# Shaping a minibinder for a song sparrow Fc receptor-like protein

The target is the low affinity immunoglobulin gamma Fc region receptor II-like protein of Melospiza melodia melodia.

Target sequence: MQILVEPPWRPAVLWDRVTLTCPGSGTAGATTWYKDGQLWWQEGPDNFTAIERGTYMCHRPGTGLSPPVVVSDDLLVLQVPAGVLLEGDTMTLRCRCGHWNHIVTRVQFYQDEKEVRGFINRTELSLFPLQLHHSGHYSCGGLVGSWQSRSAAVTVKVYGEHFHGWNSSLLTPPMTLPSRLRVTVLTSSLLP

Starting minibinder: DKKEEFLEDLEELIEHEIEILNDFIEQAKKMSSERVKEMARKYRRRFIERLEDHIEFYREQNQ

A model of the two together, with the target as the first chain:
């Protein structure tokens, strides 16, 4: 179970007025929210707009604790799409100011501290098609006005299509299940 | 020139902060008085900091 973030970028930035949603069915007001490792809102709403920076987690009755979601107001923030990234996807990296809507210039993107691509006036880099070796720690540097800054690193993990939980009908603890190709055929044959 | 940019950015900041304040008010209806006061103090501090950053940003643009 994972907090839904709107707009769907991680980390979230405070300027965006990010809405955090603790997913699940059930009664409104049953959500427990944690901020920075401490109980923050007991019997709270299923969603709210974040007005403070911090690391949020939630749970609802019958679920475990969510993975954390970071809301940042750093001068420079590197954002990646929220959610799972698979081979063949497009991953867009965004280098932006986190606490106001200022233009970032002379952007340089890094993967594992190595330069990947730079732009004078562009702040987004799209990687397509996404591959397993695109996993790593990404950051960006750039100018906000005359202020030079470097973002915190964001860890990206790219998954192969055959690892994302396809063929759950063959879910056995041992990975004796082949990385099979048959799932695609069966899925299309089941559609009415 | 620079005055126009300063005022446009300030207007955007103020409009954005009004939206955040409205969000805070809606959330506060379900919070204890103690927590509302704490969050209000944090909001005030952040808003002042944003204004100071705005002023300093344009001072640095003047070289």
């Amino acid at each position: 179970m994972q907090i839904l973030v709107e707009p769907p970028w991680r980390p979230a930035v405070l300027w965006d007025r990010v809405t955090l949603t603790c997913p699940g069915s059930g009664t409104a007001g049953a959500t427990t929210w944690y901020k920075d490792g401490q109980l923050w809102w007991q019997e709270g709403p299923d969603n709210f707009t974040a007005i403070e920076r911090g690391t949020y987690m939630c749970h609802r009755p019958g679920t475990g604790l969510s993975p954390p979601v970071v809301v940042s107001d750093d001068l420079l923030v590197l954002q990646v799409p929220a959610g799972v990234l698979l081979e063949g996807d497009t991953m867009t990296l965004r280098c932006r100011c986190g606490h106001w809507n200022h233009i970032v210039t002379r952007v340089q993107f890094y993967q594992d501290e190595k330069e990947v691509r730079g732009f004078i006036n562009r702040t987004e880099l799209s990687l397509f098609p996404l591959q397993l070796h695109h996993s790593g720690h990404y950051s960006c540097g750039g100018l906000v006005g005359s202020w030079q800054s470097r973002s915190a690193a964001v860890t990206v993990k790219v998954y192969g299509e055959h690892f994302h939980g396809w063929n759950s009908s063959l879910l056995t603890p041992p990975m004796t299940l082949p990385s099979r190709l048959r799932v695609t055929v069966l899925t299309s044959s089941l559609l009415p | 020139d620079k005055k126009e940019e300063f005022l446009e950015d300030l207007e955007e900041l103020i409009e954005h902060e009004i939206e955040i304040l409205n969000d805070f008010i809606e959330q506060a209806k379900k919070m204890s008085s103690e927590r509302v006061k704490e969050m209000a103090r944090k909001y005030r501090r952040r808003f002042i900091e944003r204004l100071e950053d705005h002023i300093e940003f344009y001072r640095e643009q003047n070289q």

All structures and binding effects described here are computed predictions, not measurements.

## 1. Positions 16 and 54

The first design substitutes H to L at position 16, in the binder's first helix, and H to Y at position 54, in its second. Neither histidine has known contacts, since the starting binder cannot be placed reliably on the target.

The design ranks lower. It also lacks a dependable pose, so contacts offer no explanation. The starting sequence remains the template, the best design so far.

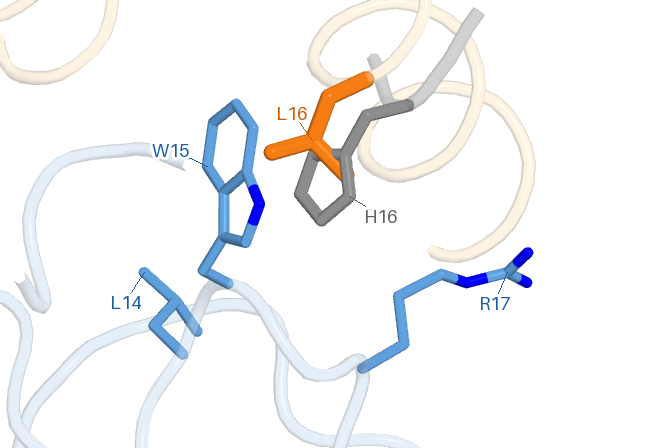
H to L at position 16 near target L14, W15 and R17, with the old side chain gray, the new one orange and target residues blue. These views use one predicted model apiece and draw its polar contacts as dashes; the description keeps to bonds found in a majority of the models.

## 2. Positions 13 and 54

Next come L to M at position 13 and H to F at position 54, one per helix, again with no known contacts.

This pair ranks higher and becomes the template. A pose emerges in which both new side chains rest against target W100. Flexible methionine and aromatic phenylalanine plausibly make a good nonpolar cradle for tryptophan, though their contributions cannot be separated.

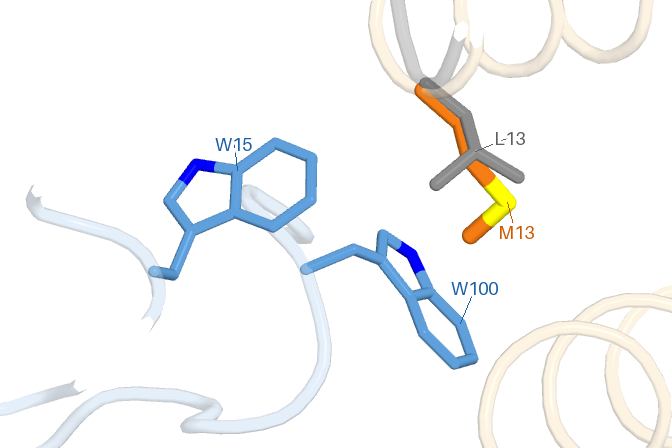
L to M at position 13, with target W15 and W100.

## 3. Positions 9, 16 and 19

The first helix takes D to S at position 9, H to N at 16 and E to D at 19. Binder D9 grazes target H102. Binder H16 hydrogen-bonds to the backbone of target W15 and touches W15 and R17, while binder E19 forms a salt bridge with that arginine.

The result ranks lower, with no clear placement. Shortening three contacting side chains together may loosen this helix's hold.

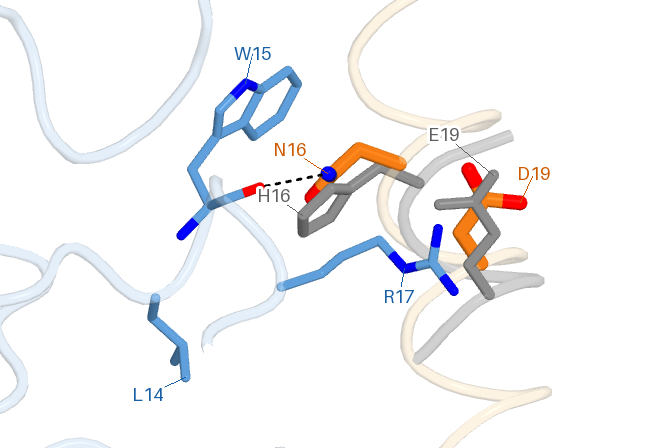
H to N at position 16 and E to D at 19, with target L14, W15 and R17.

## 4. Positions 27 and 28

Where the first helix meets the loop, the substitutions are Q to S at position 27 and A to S at 28. Binder Q27 lies against target W41 and F48 and hydrogen-bonds to the T49 backbone; A28 has no lasting contact.

Against the template, this ranks lower, and the pose becomes uncertain. Serine may be too short to keep glutamine's hydrogen bond, with nothing in this background to compensate.

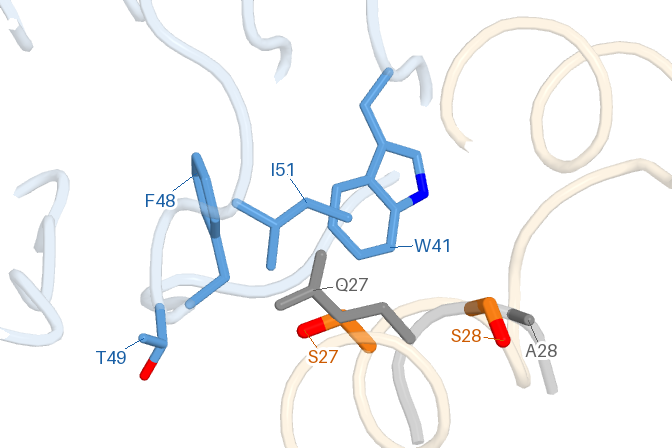
Q to S at position 27 and A to S at 28, with target W41, F48, T49 and I51.

## 5. Positions 12, 23, 56 and 57

This design combines E to A at position 12, D to N at 23, E to W at 56 and F to L at 57. Binder E12 contacts target W15 and N101, D23 pairs with target R17, and E56 touches target W147. Binder F57 sits among target W100, H102, V144, G145 and W147.

It ranks far lower and has no settled pose. Losing a salt bridge and a well-surrounded ring could each be costly.

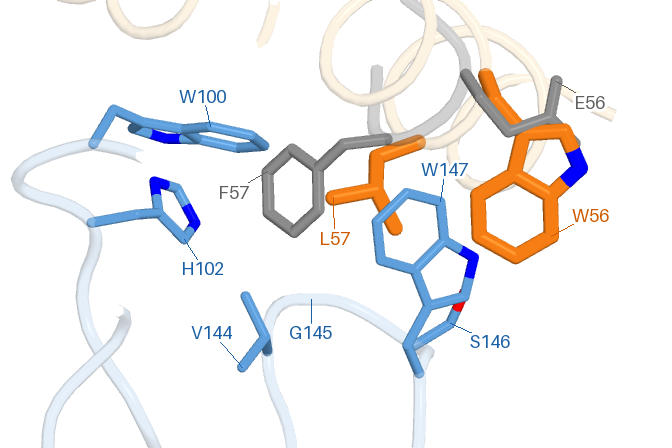
F to L at position 57 and E to W at 56, overlaid on the earlier pose near target W100, H102 and W147.

## 6. Positions 26 and 53

Here the binder receives E to K at position 26, which has no regular target contact, and D to E at 53, where the aspartate touches and hydrogen-bonds to target H99.

The design ranks higher, and both substitutions carry forward. Binder E53 keeps the hydrogen bond, while K26 stays clear of the target. Longer reach or glutamate's greater helix propensity may help, but the contacts show no obvious gain.

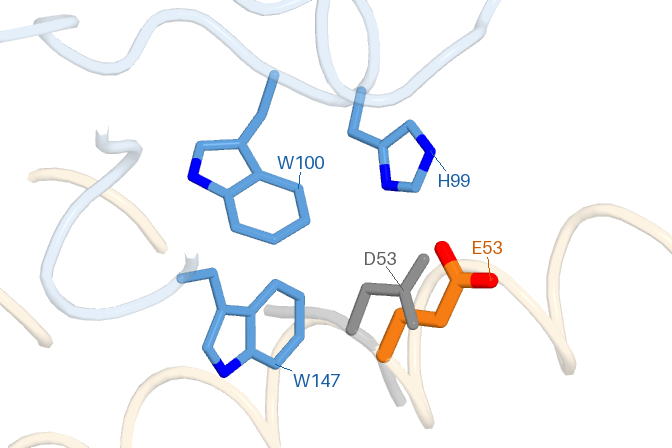
D to E at position 53, with target H99, W100 and W147.

## 7. Positions 16 and 19

H to N at position 16 and E to D at 19 return on the new template. The original residues engage target W15 and R17.

Together they rank far lower, with no trustworthy pose. Shortening both neighbors of the arginine may be too much in this background.

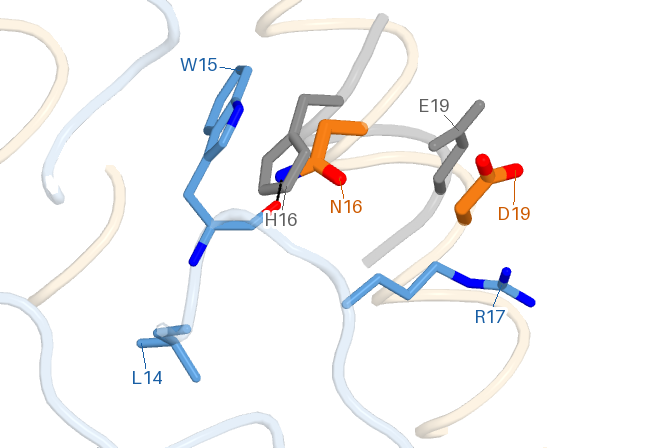
H to N at position 16 and E to D at 19, beside target L14, W15 and R17.

## 8. Positions 16, 38 and 39

H to N at position 16 now joins E to K at 38 and M to E at 39. Binder H16 contacts target W15 and R17. In the second helix, E38 has no steady partner and M39 leans on target W40 and I51.

The ranking is far lower, and the placement unresolved. A charge against that nonpolar patch is a plausible liability, though it is not tested alone.

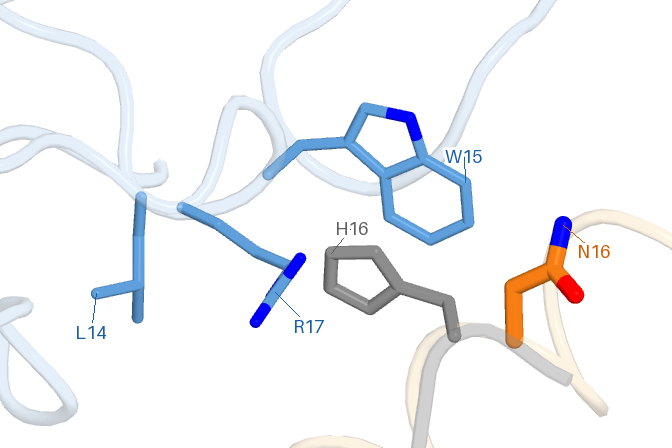
H to N at position 16, overlaid on the earlier pose with target L14, W15 and R17.

## 9. Positions 23 and 56

The substitutions are D to W at position 23 and E to N at 56. Binder D23 salt-bridges to target R17 and touches T49; binder E56 meets target W147.

This design ranks far lower and cannot be placed reliably. As with asparagine earlier, position 23 loses its charge, which suggests the salt bridge matters, although position 56 changes both times too.

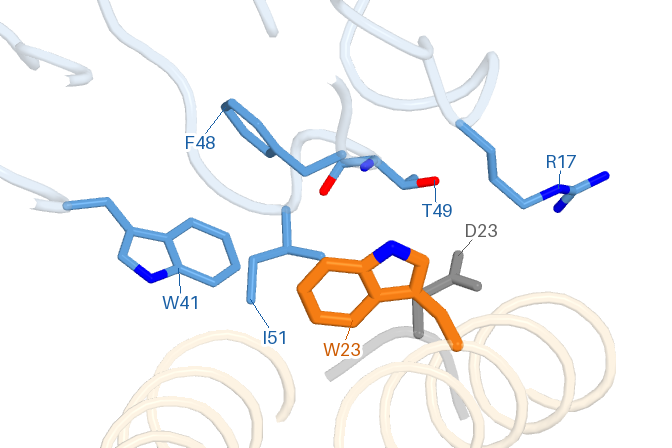
D to W at position 23, with target R17, W41, F48, T49 and I51.

## 10. Positions 53 and 54

The second helix takes E to P at position 53 and F to M at 54. The outgoing residues hydrogen-bond to target H99 and rest on target W100, respectively.

The pair ranks far lower, without a convincing pose. Proline probably disrupts the helix as well as removing the hydrogen bond, which leaves methionine's own effect unclear.

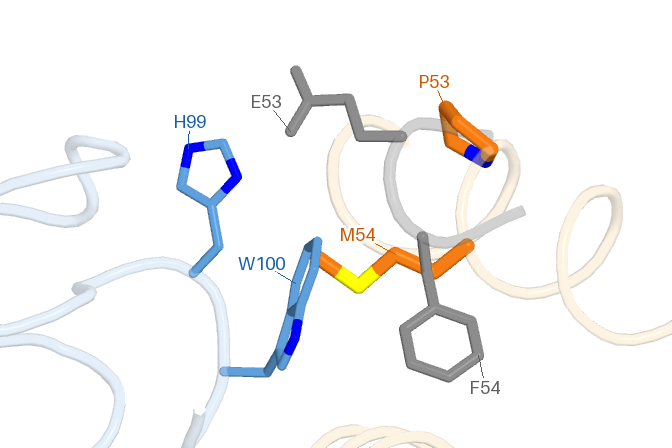
E to P at position 53 and F to M at 54, overlaid on the earlier pose with target H99 and W100.

## 11. Positions 12 and 16

Now come E to M at position 12 and H to V at 16. Both original residues touch target W15, with binder E12 hydrogen-bonding to target N101 and binder H16 to the W15 backbone.

The design ranks far lower and loses its defined pose. Neither replacement side chain can make those bonds, so this site may need polar partners.

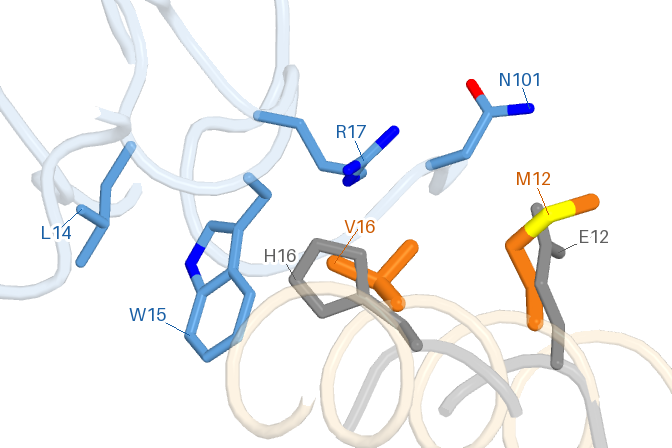
H to V at position 16 and E to M at 12, with target L14, W15, R17 and N101.

## 12. Positions 27, 31 and 39

Three aromatics enter: Q to F at position 27, M to Y at 31 and M to F at 39. Binder Q27 contacts target W41, F48 and T49, loop residue M31 touches target W41, and binder M39 meets target W40 and I51.

This combination ranks far lower, with an uncertain placement. Rigid rings may crowd a surface that flexible side chains can follow.

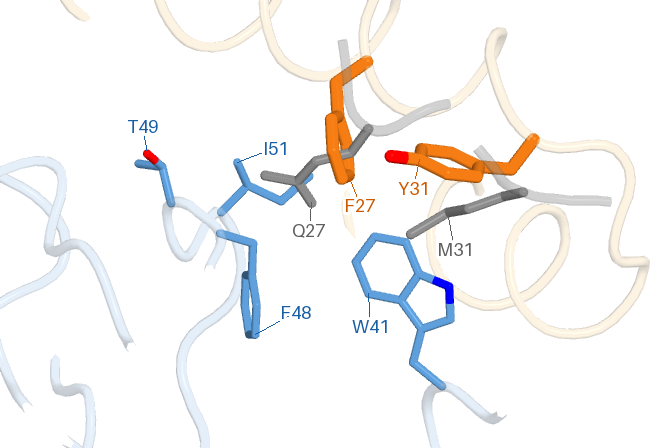
Q to F at position 27 and M to Y at 31, overlaid on the earlier pose with target W41, F48, T49 and I51.

## 13. Positions 16 and 56

H to N at position 16 is paired with E to D at 56. The histidine contacts target W15 and R17, and the glutamate target W147.

The outcome is a far lower ranking and no firm pose. Shorter side chains may give up contact on both helices, but neither substitution is isolated.

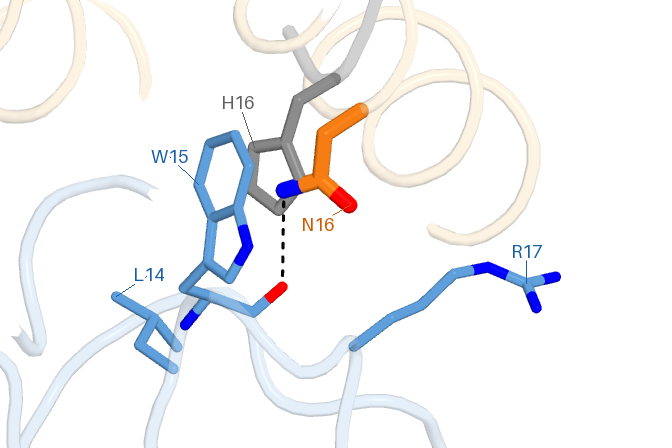
H to N at position 16, with target L14, W15 and R17.

## 14. Positions 16, 27 and 28

This design brings together H to N at position 16, Q to S at 27 and A to S at 28. Binder H16 and Q27 hydrogen-bond to the target backbone at W15 and T49, respectively, while A28 has no stable contact.

It ranks higher and becomes the template. Binder N16 preserves the bond to W15. Binder S27 gives up the T49 bond but still touches target W41 and F48, and S28 brushes W41. Elsewhere, binder M13 gains contact with target W15, I20 with target R17, and K42 forms a salt bridge with target E52.

All three substitutions appeared in lower-ranking designs. Shrinking side chains at both sites may let the helix settle differently, though the template has also changed since the serines were first tried.

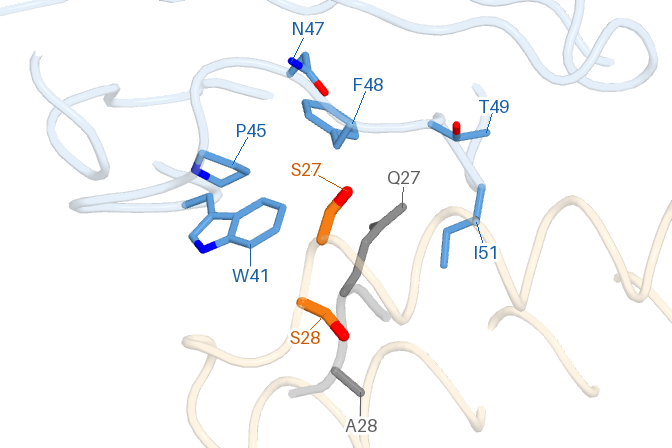
Q to S at position 27 and A to S at 28, with target W41, P45, F48 and T49.

## 15. Positions 33, 43 and 57

In the second helix, the substitutions are S to P at position 33, Y to L at 43 and F to Y at 57. Binder S33 has no regular partner, Y43 touches target I51, and F57 occupies the site around target W100 and W147.

The design ranks far lower, its pose unresolved. Like leucine, tyrosine may fit that site poorly, but the other substitutions could equally be responsible.

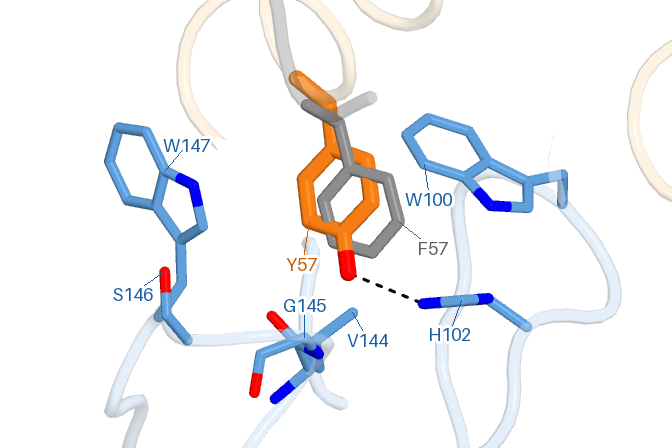
F to Y at position 57, with target W100, H102, V144, G145 and W147.

## 16. Positions 19, 27, 35 and 61

Next are E to Q at position 19, S to T at 27, R to E at 35 and Q to M at 61. Binder E19 pairs with target R17, and S27 touches target W41 and F48. Binder R35 hydrogen-bonds to the backbone of target W40, and Q61 to target S146.

These rank far lower, with no dependable placement. The likely cost is the loss of a salt bridge and several hydrogen bonds at once.

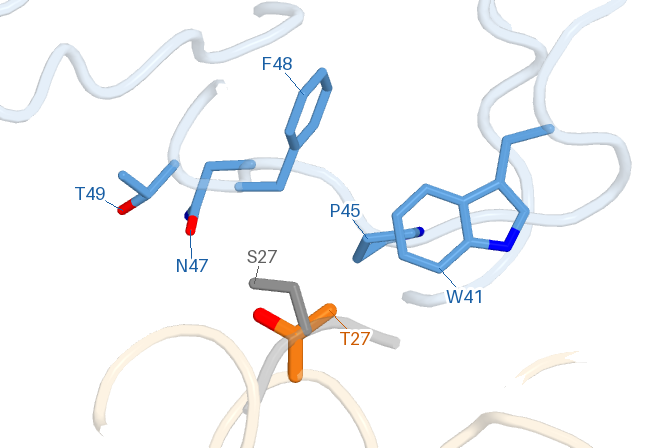
S to T at position 27, with target W41, P45, F48 and T49.

## 17. Positions 18, 19 and 22

The first helix takes I to L at position 18, E to D at 19 and N to E at 22. Only E19 consistently engages the target, through R17.

The ranking is essentially unchanged, so the template stays. Binder D19 keeps the salt bridge, and the other two remain uninvolved. In this background, the shorter acid appears sufficient.

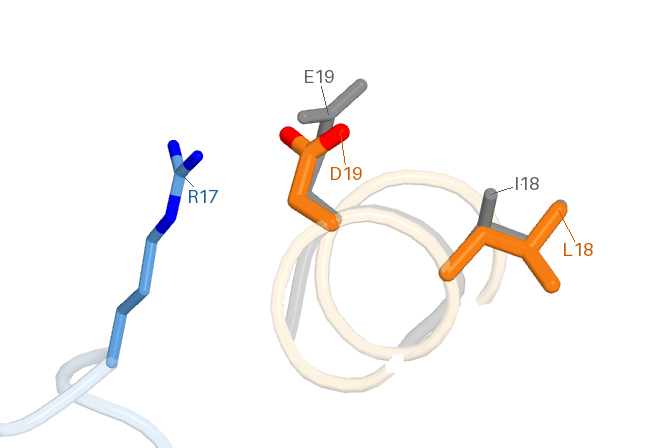
E to D at position 19 and I to L at 18, with target R17.

## 18. Positions 17, 19, 22 and 36

E to D at position 19 and N to E at 22 now accompany E to F at 17 and V to L at 36. Again, only binder E19 holds a target residue, R17.

This design ranks far higher and becomes the template. Binder D19 retains the salt bridge, and the other three make no lasting target contact. Binder M13 gains contact with target W100 and F24 with target W41, while hydrogen bonds from binder E12 to target N101 and binder Q61 to the target S146 backbone disappear.

Comparison with design 17 points to F17, L36 or keeping I18. These may stabilize the binder's own helices, an indirect effect that the contacts cannot confirm.

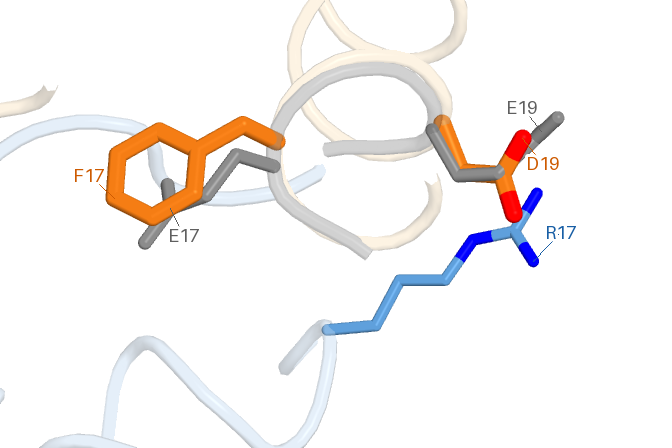
E to D at position 19 and E to F at 17, with target R17.

## What the target wants

Design 18 is the overall best, ranking far higher than the start, with a confidently predicted interface.

Final minibinder: DKKEEFLEDLEEMIENFIDILEDFIKSSKKMSSERLKEMARKYRRRFIERLEEFIEFYREQNQ

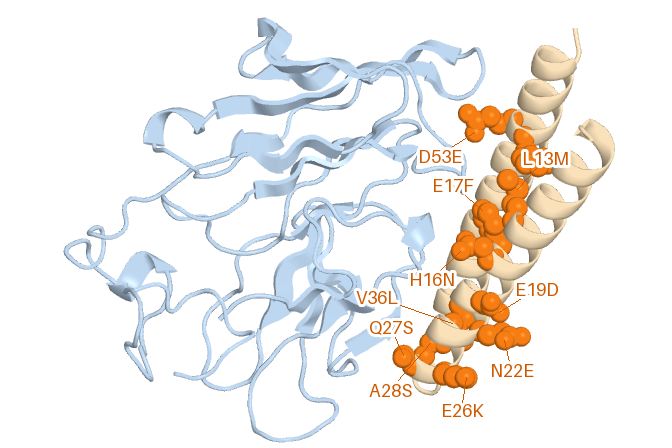
The final complex, with the target pale blue, the binder pale orange and side chains that differ from the start as orange spheres.

The predictions favor nonpolar cover for two tryptophan-rich patches. Binder M13, F54 and F57 gather around target W100, with F57 also reaching W147. Binder F24, M31, M39 and Y43 cover the patch formed by target W40, W41, F48 and I51. Small serines at binder positions 27 and 28 suit its edge when accompanied by N16.

Polar partners complete the modelled interface. Acids at binder positions 19 and 23 pair with target R17, and binder R46 and R50 with target D73. Binder N16 and R35 hydrogen-bond to the target backbone at W15 and W40, while binder E53, E60 and Q61 bond to target H99, W147 and S146, respectively.

The predictions disfavor designs that neutralize the acids facing R17, make position 16 nonpolar, put proline in the second helix, replace F57, or add charge or several rings beside target W40 and W41. These cautions all come from combined substitutions, and a residue's value can change with its neighbors.